# Editing a nanobody against a mycobacterial Lsr2 family protein

The surface this nanobody covers lies near the N-terminus of its target, an Lsr2 family protein from Mycobacteriaceae. It consists mostly of an extended loop in which aspartates are interspersed with hydrophobic residues, with a small patch of neighboring strands.

Target sequence: MGKIVTIDYIDDLDGVPIDEKDVDTVEFSYRGEDYTLVLTTKNGAQFNKDIARYIKAAKKAKADEGRPARRPVRTRKAAEAKATPKRKVSARRARKVSGPERNQAIREWARANGHNVSERGRISTEIIAAYEAAN

Starting nanobody (VHH) sequence: QVQLVESGGGLVQAGGTLKLSCAASGSDLPFHLMAWYRQAPGKQRELVASILSTGVIYYADSVKGRFTISKDNAENTLYLRMNSLKPEDTAVYYCKAYIRIGLGLIGYWGQGTQVTVSS

Computed backbone of the complex, before any changes:
């Protein structure tokens, strides 16, 4: 029987412990690099406030570039509304959502290496640590 | 494989000073956070202070202004300088080091060092 290991969550900005159900994850790209922050609900809300004016301006600039065509609600044309956005960026963002996909890779590795792991739910941190050490 | 070894505890009079050390070894990954916890008899273990790899420091209200956490990255050693000690600071003090795994952290505990503050 292996050790029971728990996963702790801690705010990346101030080091305050977070209950798992209260974790606010913020993902963003800046100047071509992807970042992820694990935050308290309070710090997540503050991040939203701090970035709001830039998001507003960026949305306005994007709308002006795509011209003032009133958008049909039933057709979302990501490529049409974005003169410069590449499909790679959108696909890259979808591929960069790593949490669930990483967990699945860990489960597959664990099964291949003889560890008991559930198909759902938490992955033991002992198994996660073994995966990280081996990869 | 991760090992944390605390030292520097002992018996001290109220108002005194102690400096705790925690030597960390055995990890190929950097520690995302290191922390001091304490547990008084019959009480739950509580966070005293922590330091993120970014240098950001947290103190519990009960020790703020009296305790100073610091880290020597070259020696991979965590410190806690405790000034103006009170009898209520009496506890076993534990070092904890965290490695980030995905969105969460795995923590490793030291064995603890006893601090006793007498009146």
């Amino acid at each position: 029987m292996g050790k029971i290991v728990t996963i702790d969550y801690i705010d990346d900005l101030d080091g305050v412990p977070i209950d798992e159900k209260d974790v606010d994850t913020v993902e963003f790209s800046y100047r071509g690099e992807d970042y992820t922050l694990v935050l308290t609900t309070k710090n997540g809300a503050q991040f939203n406030k701090d970035i709001a004016r830039y998001i507003k301006a960026a949305k306005k600039a994007k709308a002006d570039e795509g011209r003032p065509a009133r958008r049909p609600v039933r057709t979302r044309k990501a490529a049409e509304a974005k003169a410069t956005p590449k499909r790679k960026v959108s696909a890259r963002r979808a591929r960069k959502v790593s949490g669930p996909e990483r967990n699945q890779a860990i489960r597959e590795w664990a099964r291949a290496n003889g560890h008991n792991v559930s198909e759902r739910g938490r992955i033991s941190t002992e198994i996660i640590a073994a995966y990280e050490a081996a990869n | 494989q991760v090992q944390l070894v605390e030292s520097g505890g002992g018996l001290v009079q109220a108002g005194g000073t102690l400096k705790l050390s925690c030597a960390a070894s055995g990890s190929d990954l950097p520690f995302h956070l290191m922390a001091w916890y304490r547990q008084a008899p019959g009480k739950q273990r509580e966070l005293v202070a922590s330091i993120l790899s970014t240098g950001v420091i947290y103190y519990a209200d009960s020790v703020k202004g009296r305790f100073t956490i610091s880290k020597d990255n070259a020696e991979n050693t965590l410190y806690l300088r405790m000034n103006s000690l009170k009898p209520e600071d009496t506890a076993v003090y534990y070092c904890k080091a965290y490695i980030r795994i995905g969105l969460g952290l795995i923590g490793y505990w030291g064995q603890g060092t006893q601090v006793t503050v007498s009146s």

All structures and outcomes here are computed predictions, and none has been tested experimentally. Residues are numbered sequentially along each chain, without an antibody numbering scheme, and every edit is in the binder.

In the starting design, the binder's CDR3 loop runs alongside target Asp8 and Ile10, forms salt bridges to Asp8 and Asp12, and reaches Val38 on a strand. CDR1 meets target Ile10 and Asp12, CDR2 covers target Asp14 to Val16, and the binder's framework residue Leu47 rests against target Pro17. Each variant is made from and compared with the current lead, which at first is this starting design.

Variant 1. The CDR3 edit p.Gly104Arg leaves predicted affinity about the same and is not kept. The glycine only grazes target Ile7, Asp8 and Tyr9, whereas the arginine lies against Ile7 and Tyr9 and hydrogen-bonds to the latter. The pose shifts, bringing binder Leu52 against target Leu13 and letting binder Lys96 and Gly107 hydrogen-bond to target Thr6. Added contacts do not necessarily make a better design.

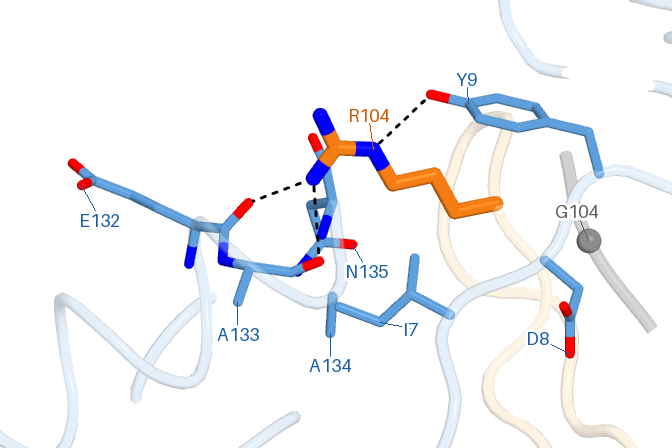
The p.Gly104Arg edit, with the old residue in gray, the new one in orange and target residues, including Ile7, Asp8 and Tyr9, in blue. Dashes in these pictures mark polar contacts in a single prediction; the text counts only contacts that most of the models share.

Variant 2. With p.Tyr108Ala, also in CDR3, the design scores level with the current lead, which stays. Neither residue has a stable contact with the target, so the aromatic ring appears dispensable. A new contact between binder Ile106 and target Val5 brings no evident benefit.

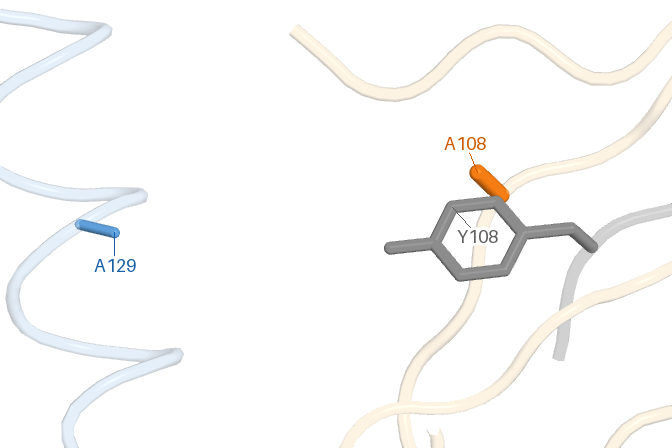
The p.Tyr108Ala edit, shown with target Ala129.

Variant 3. The CDR2 edit p.Leu52His gives a poorer predicted binder and is dropped. The leucine sits against target Asp14 and Gly15, while the histidine variant cannot be placed reliably on the target. A rigid, polar ring may fit this stretch less well than a nonpolar side chain, despite the nearby aspartate.

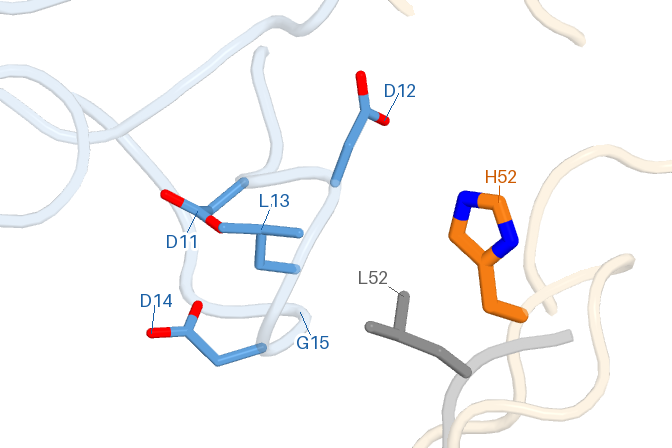
The p.Leu52His edit beside the target loop from Asp11 to Gly15.

Variant 4. In CDR3, p.Ile101Leu is computed to be neutral and is not retained. The isoleucine has no persistent partner, and the leucine merely brushes target Tyr131 in a shifted pose. This fits a position that contributes little to the interface.

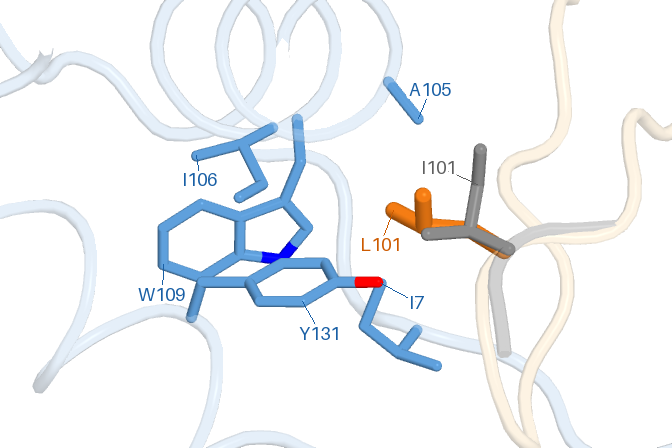
The p.Ile101Leu edit, with the old binder laid onto the new pose and target Ile7, Trp109 and Tyr131 among the residues drawn.

Variant 5. The CDR3 edit p.Gly107Pro is predicted to stabilize the complex, and this design becomes the current lead. The glycine makes no lasting contact, and the proline only lightly meets target Thr6 and Asp8. Elsewhere, binder His32, Leu33 and Leu105 gain packing against target Ile10, Gly15 and Tyr9, respectively, while binder Tyr98 loses it against Ile10. Since the proline itself touches so little, the benefit may come from replacing a flexible glycine and steadying the loop.

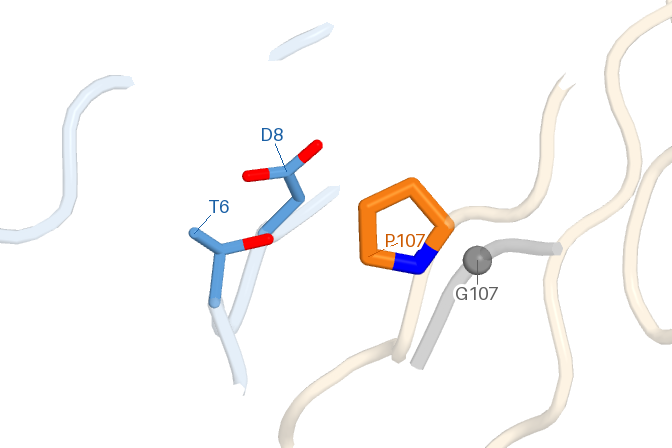
The p.Gly107Pro edit next to target Thr6 and Asp8.

Variant 6. Predicted affinity is far lower with p.Arg100Asn in CDR3, so the arginine stays. It forms a salt bridge with target Asp12, which the shorter, uncharged asparagine cannot reproduce, and the variant has no dependable pose. This suggests that the charge pair helps anchor the binder on the acidic loop.

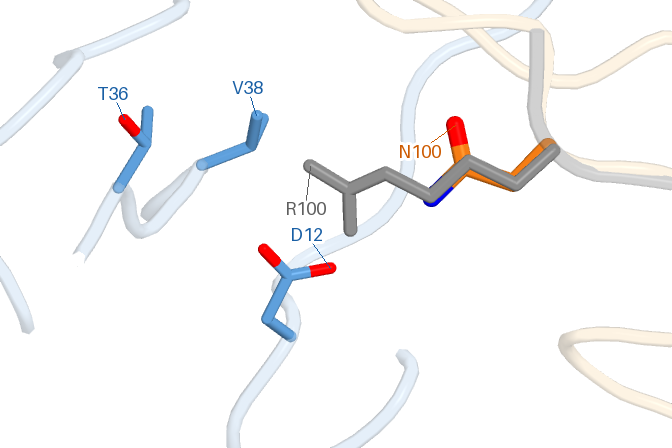
The p.Arg100Asn variant laid onto the earlier design's pose, with target Asp12, Thr36 and Val38.

Variant 7. Back in CDR2, p.Leu52Val scores far below the current lead and is discarded. The leucine's packing against target Asp14 and Gly15 gives way to an uncertain placement of the whole binder. Valine is also nonpolar, but it is shorter and branches closer to the backbone. Together with the histidine result, this points to a need for leucine's reach and shape, beyond hydrophobicity alone.

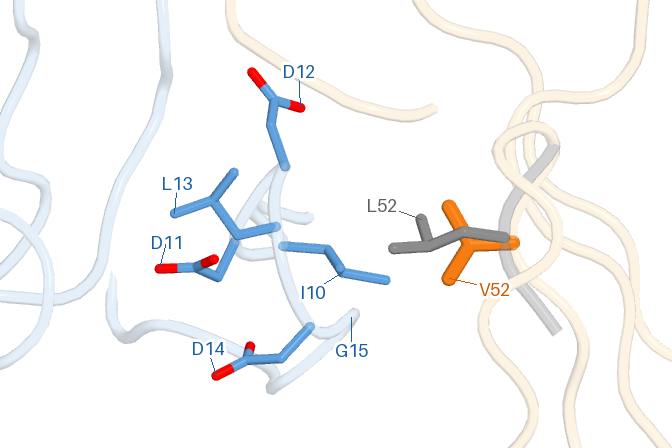
The p.Leu52Val edit with the target segment from Ile10 to Gly15.

Variant 8. The CDR3 edit p.Gly104Phe is computed to be strongly unfavorable and is set aside. The glycine skims target Ile7, Asp8 and Tyr9, and with phenylalanine no trustworthy complex emerges. Size alone is an unlikely explanation, because arginine is tolerated in variant 1. A rigid ring may be harder to accommodate than a flexible chain, or the loop may adapt less readily now that it carries Pro107.

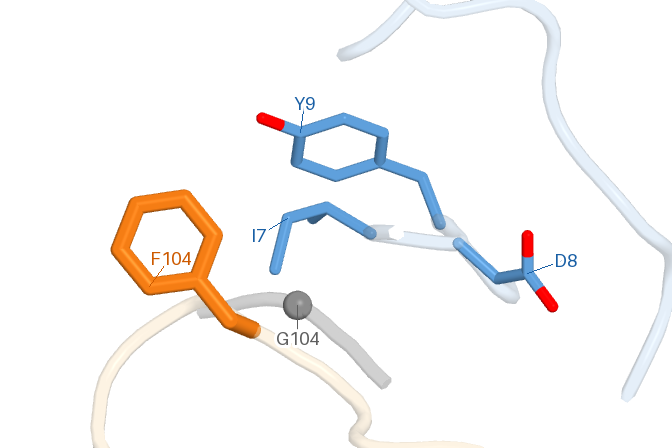
The p.Gly104Phe edit alongside target Ile7, Asp8 and Tyr9.

Variant 9. The design carrying p.Leu103Trp in CDR3 is a poorer predicted binder, and the current lead stands. The leucine rests on target Val38 in the strand patch, whereas the tryptophan variant has no well-defined pose. The indole may be too bulky for this spot, although there are no reliable contacts to confirm that.

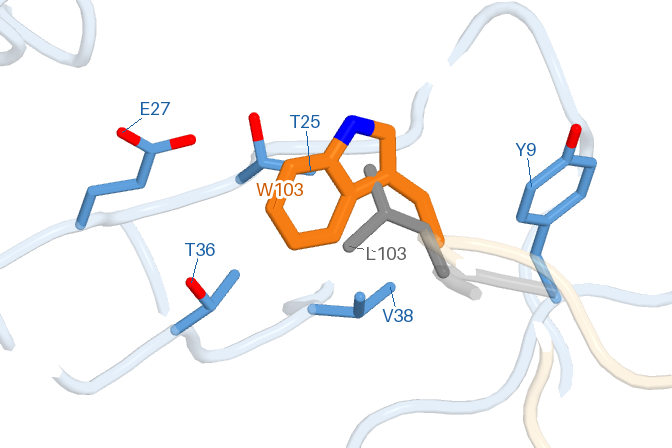
The p.Leu103Trp edit with target Tyr9, Thr25, Glu27, Thr36 and Val38.

Variant 10. Predicted affinity is higher with the CDR3 edit p.Leu105Asn, which is carried forward. The leucine forms a backbone-to-backbone hydrogen bond with target Asp8 and lies against Tyr9 and Ile10. The asparagine gives up Tyr9, keeps the other contacts and adds a side-chain hydrogen bond to the backbone of Asp8. Binder Tyr98 also regains its contact with target Ile10. An extended loop exposes polar backbone groups, and pairing an amide with them plausibly outweighs the lost packing.

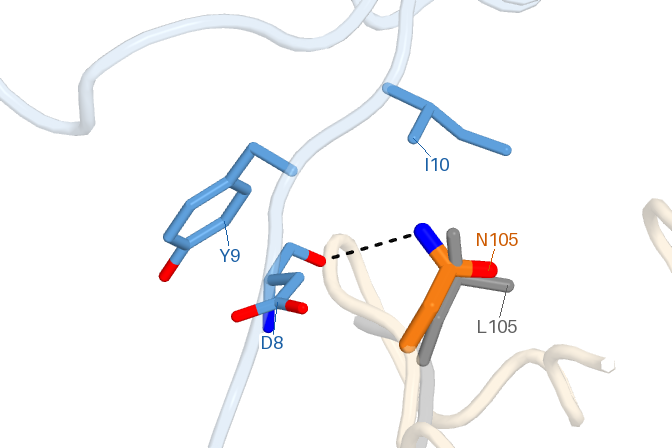
The p.Leu105Asn edit near target Asp8, Tyr9 and Ile10, with the old binder laid onto the new pose.

Variant 11. In CDR1, p.Leu33Ala makes little difference to predicted affinity and is not kept. The leucine covers target Ile10 and Gly15, while the alanine scarcely reaches Ile10. Binder Tyr98 loses its hydrogen bond to target Asp8, and binder Asn105 its contact with Ile10. A new hydrogen bond from binder Ser50 to the backbone of target Gly15 may offset these losses.

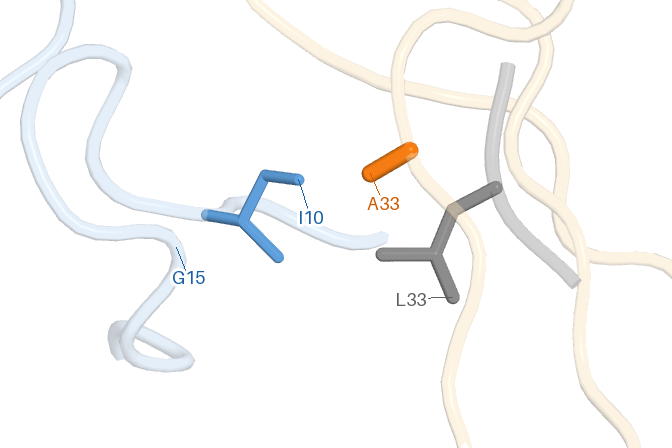
The p.Leu33Ala edit with target Ile10 and Gly15.

Variant 12. The CDR2 edit p.Ile57Thr scores on a par with the current lead, which is unchanged. Neither side chain engages the target consistently, which probably explains why a more polar residue is tolerated. Binder Leu33 loses contact with target Ile10 at no apparent cost.

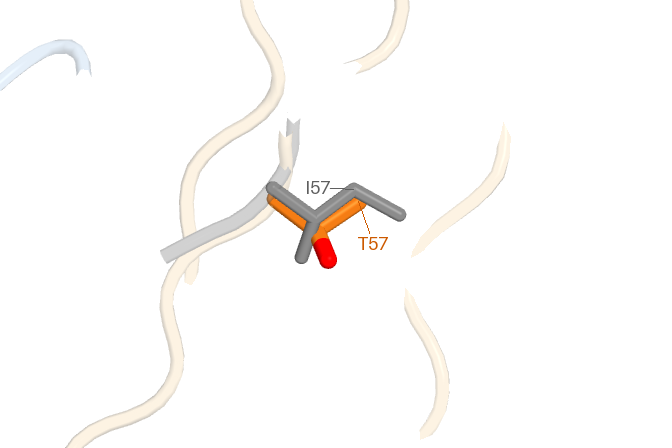
The p.Ile57Thr edit, with no target residue close enough to be drawn.

Variant 13. With p.Tyr98Leu in CDR3, the design is a better predicted binder and becomes the current lead. The tyrosine hydrogen-bonds to target Asp8 and presses against both Asp8 and Ile10. The leucine keeps only the Ile10 contact, and binder Asn105 loses its own contact with that residue. These losses do not explain the gain. Possibly a smaller aliphatic side chain fits Ile10 more comfortably, while Asp8 is adequately served by its other polar partners.

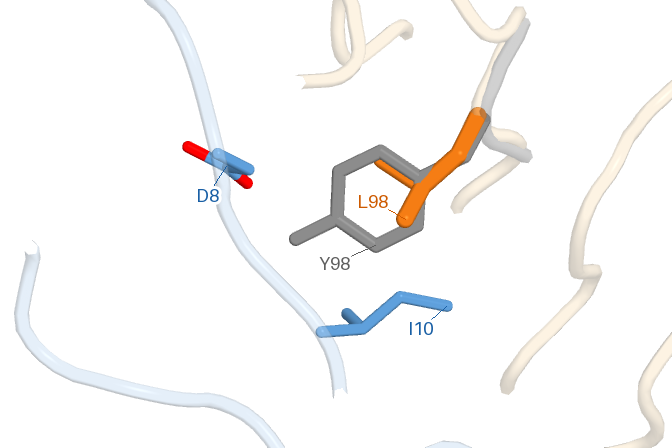
The p.Tyr98Leu edit beside target Asp8 and Ile10.

Variant 14. The CDR3 edit p.Ile101Val has no clear effect on the predicted stability of the complex and is not adopted. The isoleucine now grazes target Ile7, while the valine meets target Glu126, outside the main site. As in variant 4, the position seems indifferent to the choice among these aliphatic residues.

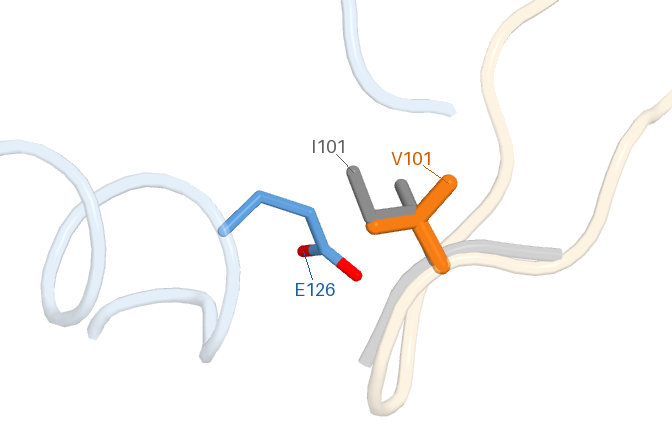
The p.Ile101Val edit and target Glu126, with the old binder laid onto the new pose.

Variant 15. Predicted affinity holds steady with p.Leu103Thr in CDR3, and the leucine is retained. Both side chains lie against target Val38. A smaller, partly polar residue can apparently do this job, which supports the idea that tryptophan's difficulty is its bulk.

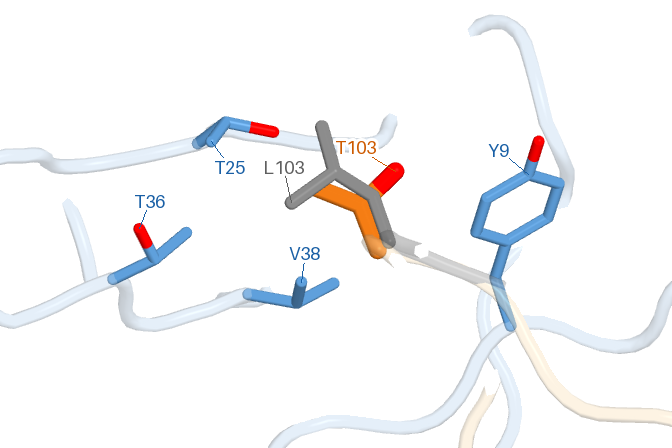
The p.Leu103Thr edit with target Tyr9, Thr25, Thr36 and Val38.

Variant 16. The CDR3 reversion p.Asn105Leu is predicted to destabilize the complex, so the asparagine stays. The leucine preserves the backbone-to-backbone bond with target Asp8 and adds packing against Asp8, Tyr9 and Ile10, and binder Leu98 also comes to touch Asp8. What disappears is the side-chain hydrogen bond to the backbone of Asp8. Asparagine is thus preferred with either tyrosine or leucine at binder position 98, strengthening the inference that this bond matters more than the extra packing.

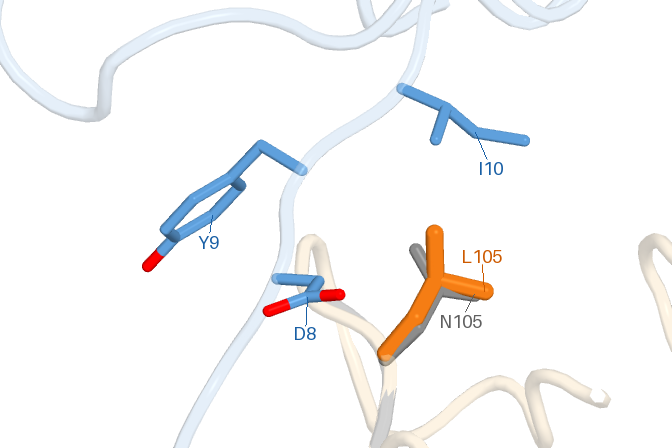
The p.Asn105Leu edit alongside target Asp8, Tyr9 and Ile10.

Variant 17. In CDR3, p.Pro107Ala is computed to be roughly neutral, and the proline remains. In the current lead the proline rests against target Asp8, whereas the alanine only brushes Thr6 and Asp8. The ring and its packing therefore seem unnecessary, and the gain in variant 5 may owe more to removing glycine than to adding proline.

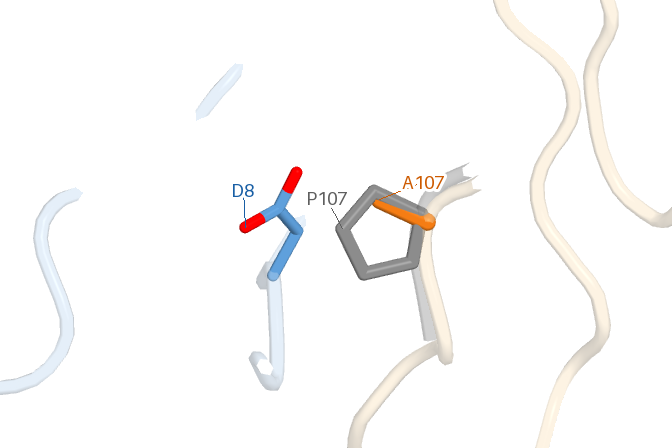
The p.Pro107Ala edit near target Asp8, with the old binder laid onto the new pose.

The best design overall is variant 13, which carries p.Tyr98Leu/p.Leu105Asn/p.Gly107Pro, all in CDR3. It is a far better predicted binder than the starting design, although confidence in its modelled interface is only moderate.

Final nanobody sequence: QVQLVESGGGLVQAGGTLKLSCAASGSDLPFHLMAWYRQAPGKQRELVASILSTGVIYYADSVKGRFTISKDNAENTLYLRMNSLKPEDTAVYYCKALIRIGLGNIPYWGQGTQVTVSS

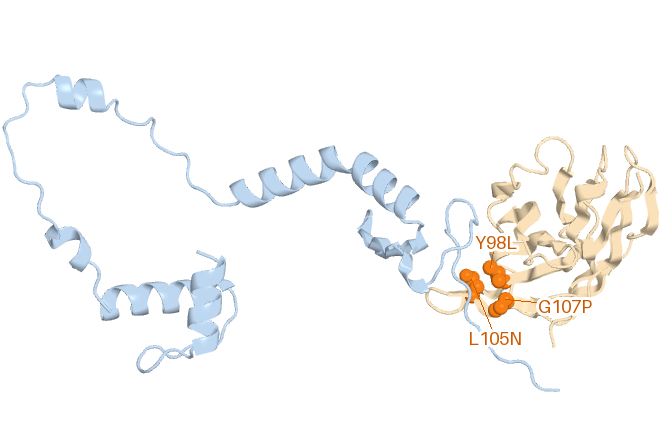
The whole final complex, with the target in pale blue, the binder in pale orange and the side chains that differ from the start as orange spheres.

Against this target, the predictions favor a binder that matches both the charges and the exposed backbone of the acidic loop. Binder Arg100 pairs with target Asp12 and appears to need a long, positive side chain. Binder Asn105 hydrogen-bonds to the backbone of target Asp8, where its amide is preferred to leucine. Binder Lys96 forms a salt bridge to target Asp8, binder His32 hydrogen-bonds to target Asp12 and binder Leu47 covers target Pro17, though no variant tests these positions.

For packing, the predictions favor side chains of moderate size: leucine at binder position 52 against target Leu13 to Gly15, leucine at 98 against target Ile10, and leucine or threonine at 103 against target Val38. Binder position 107 is better served by proline than by glycine, with alanine about as good as proline, while the edits tried at 33, 57, 101 and 108 change little. The predictions argue against giving up the salt bridge at binder position 100, placing histidine or valine at 52, and introducing large aromatic side chains at 103 or 104.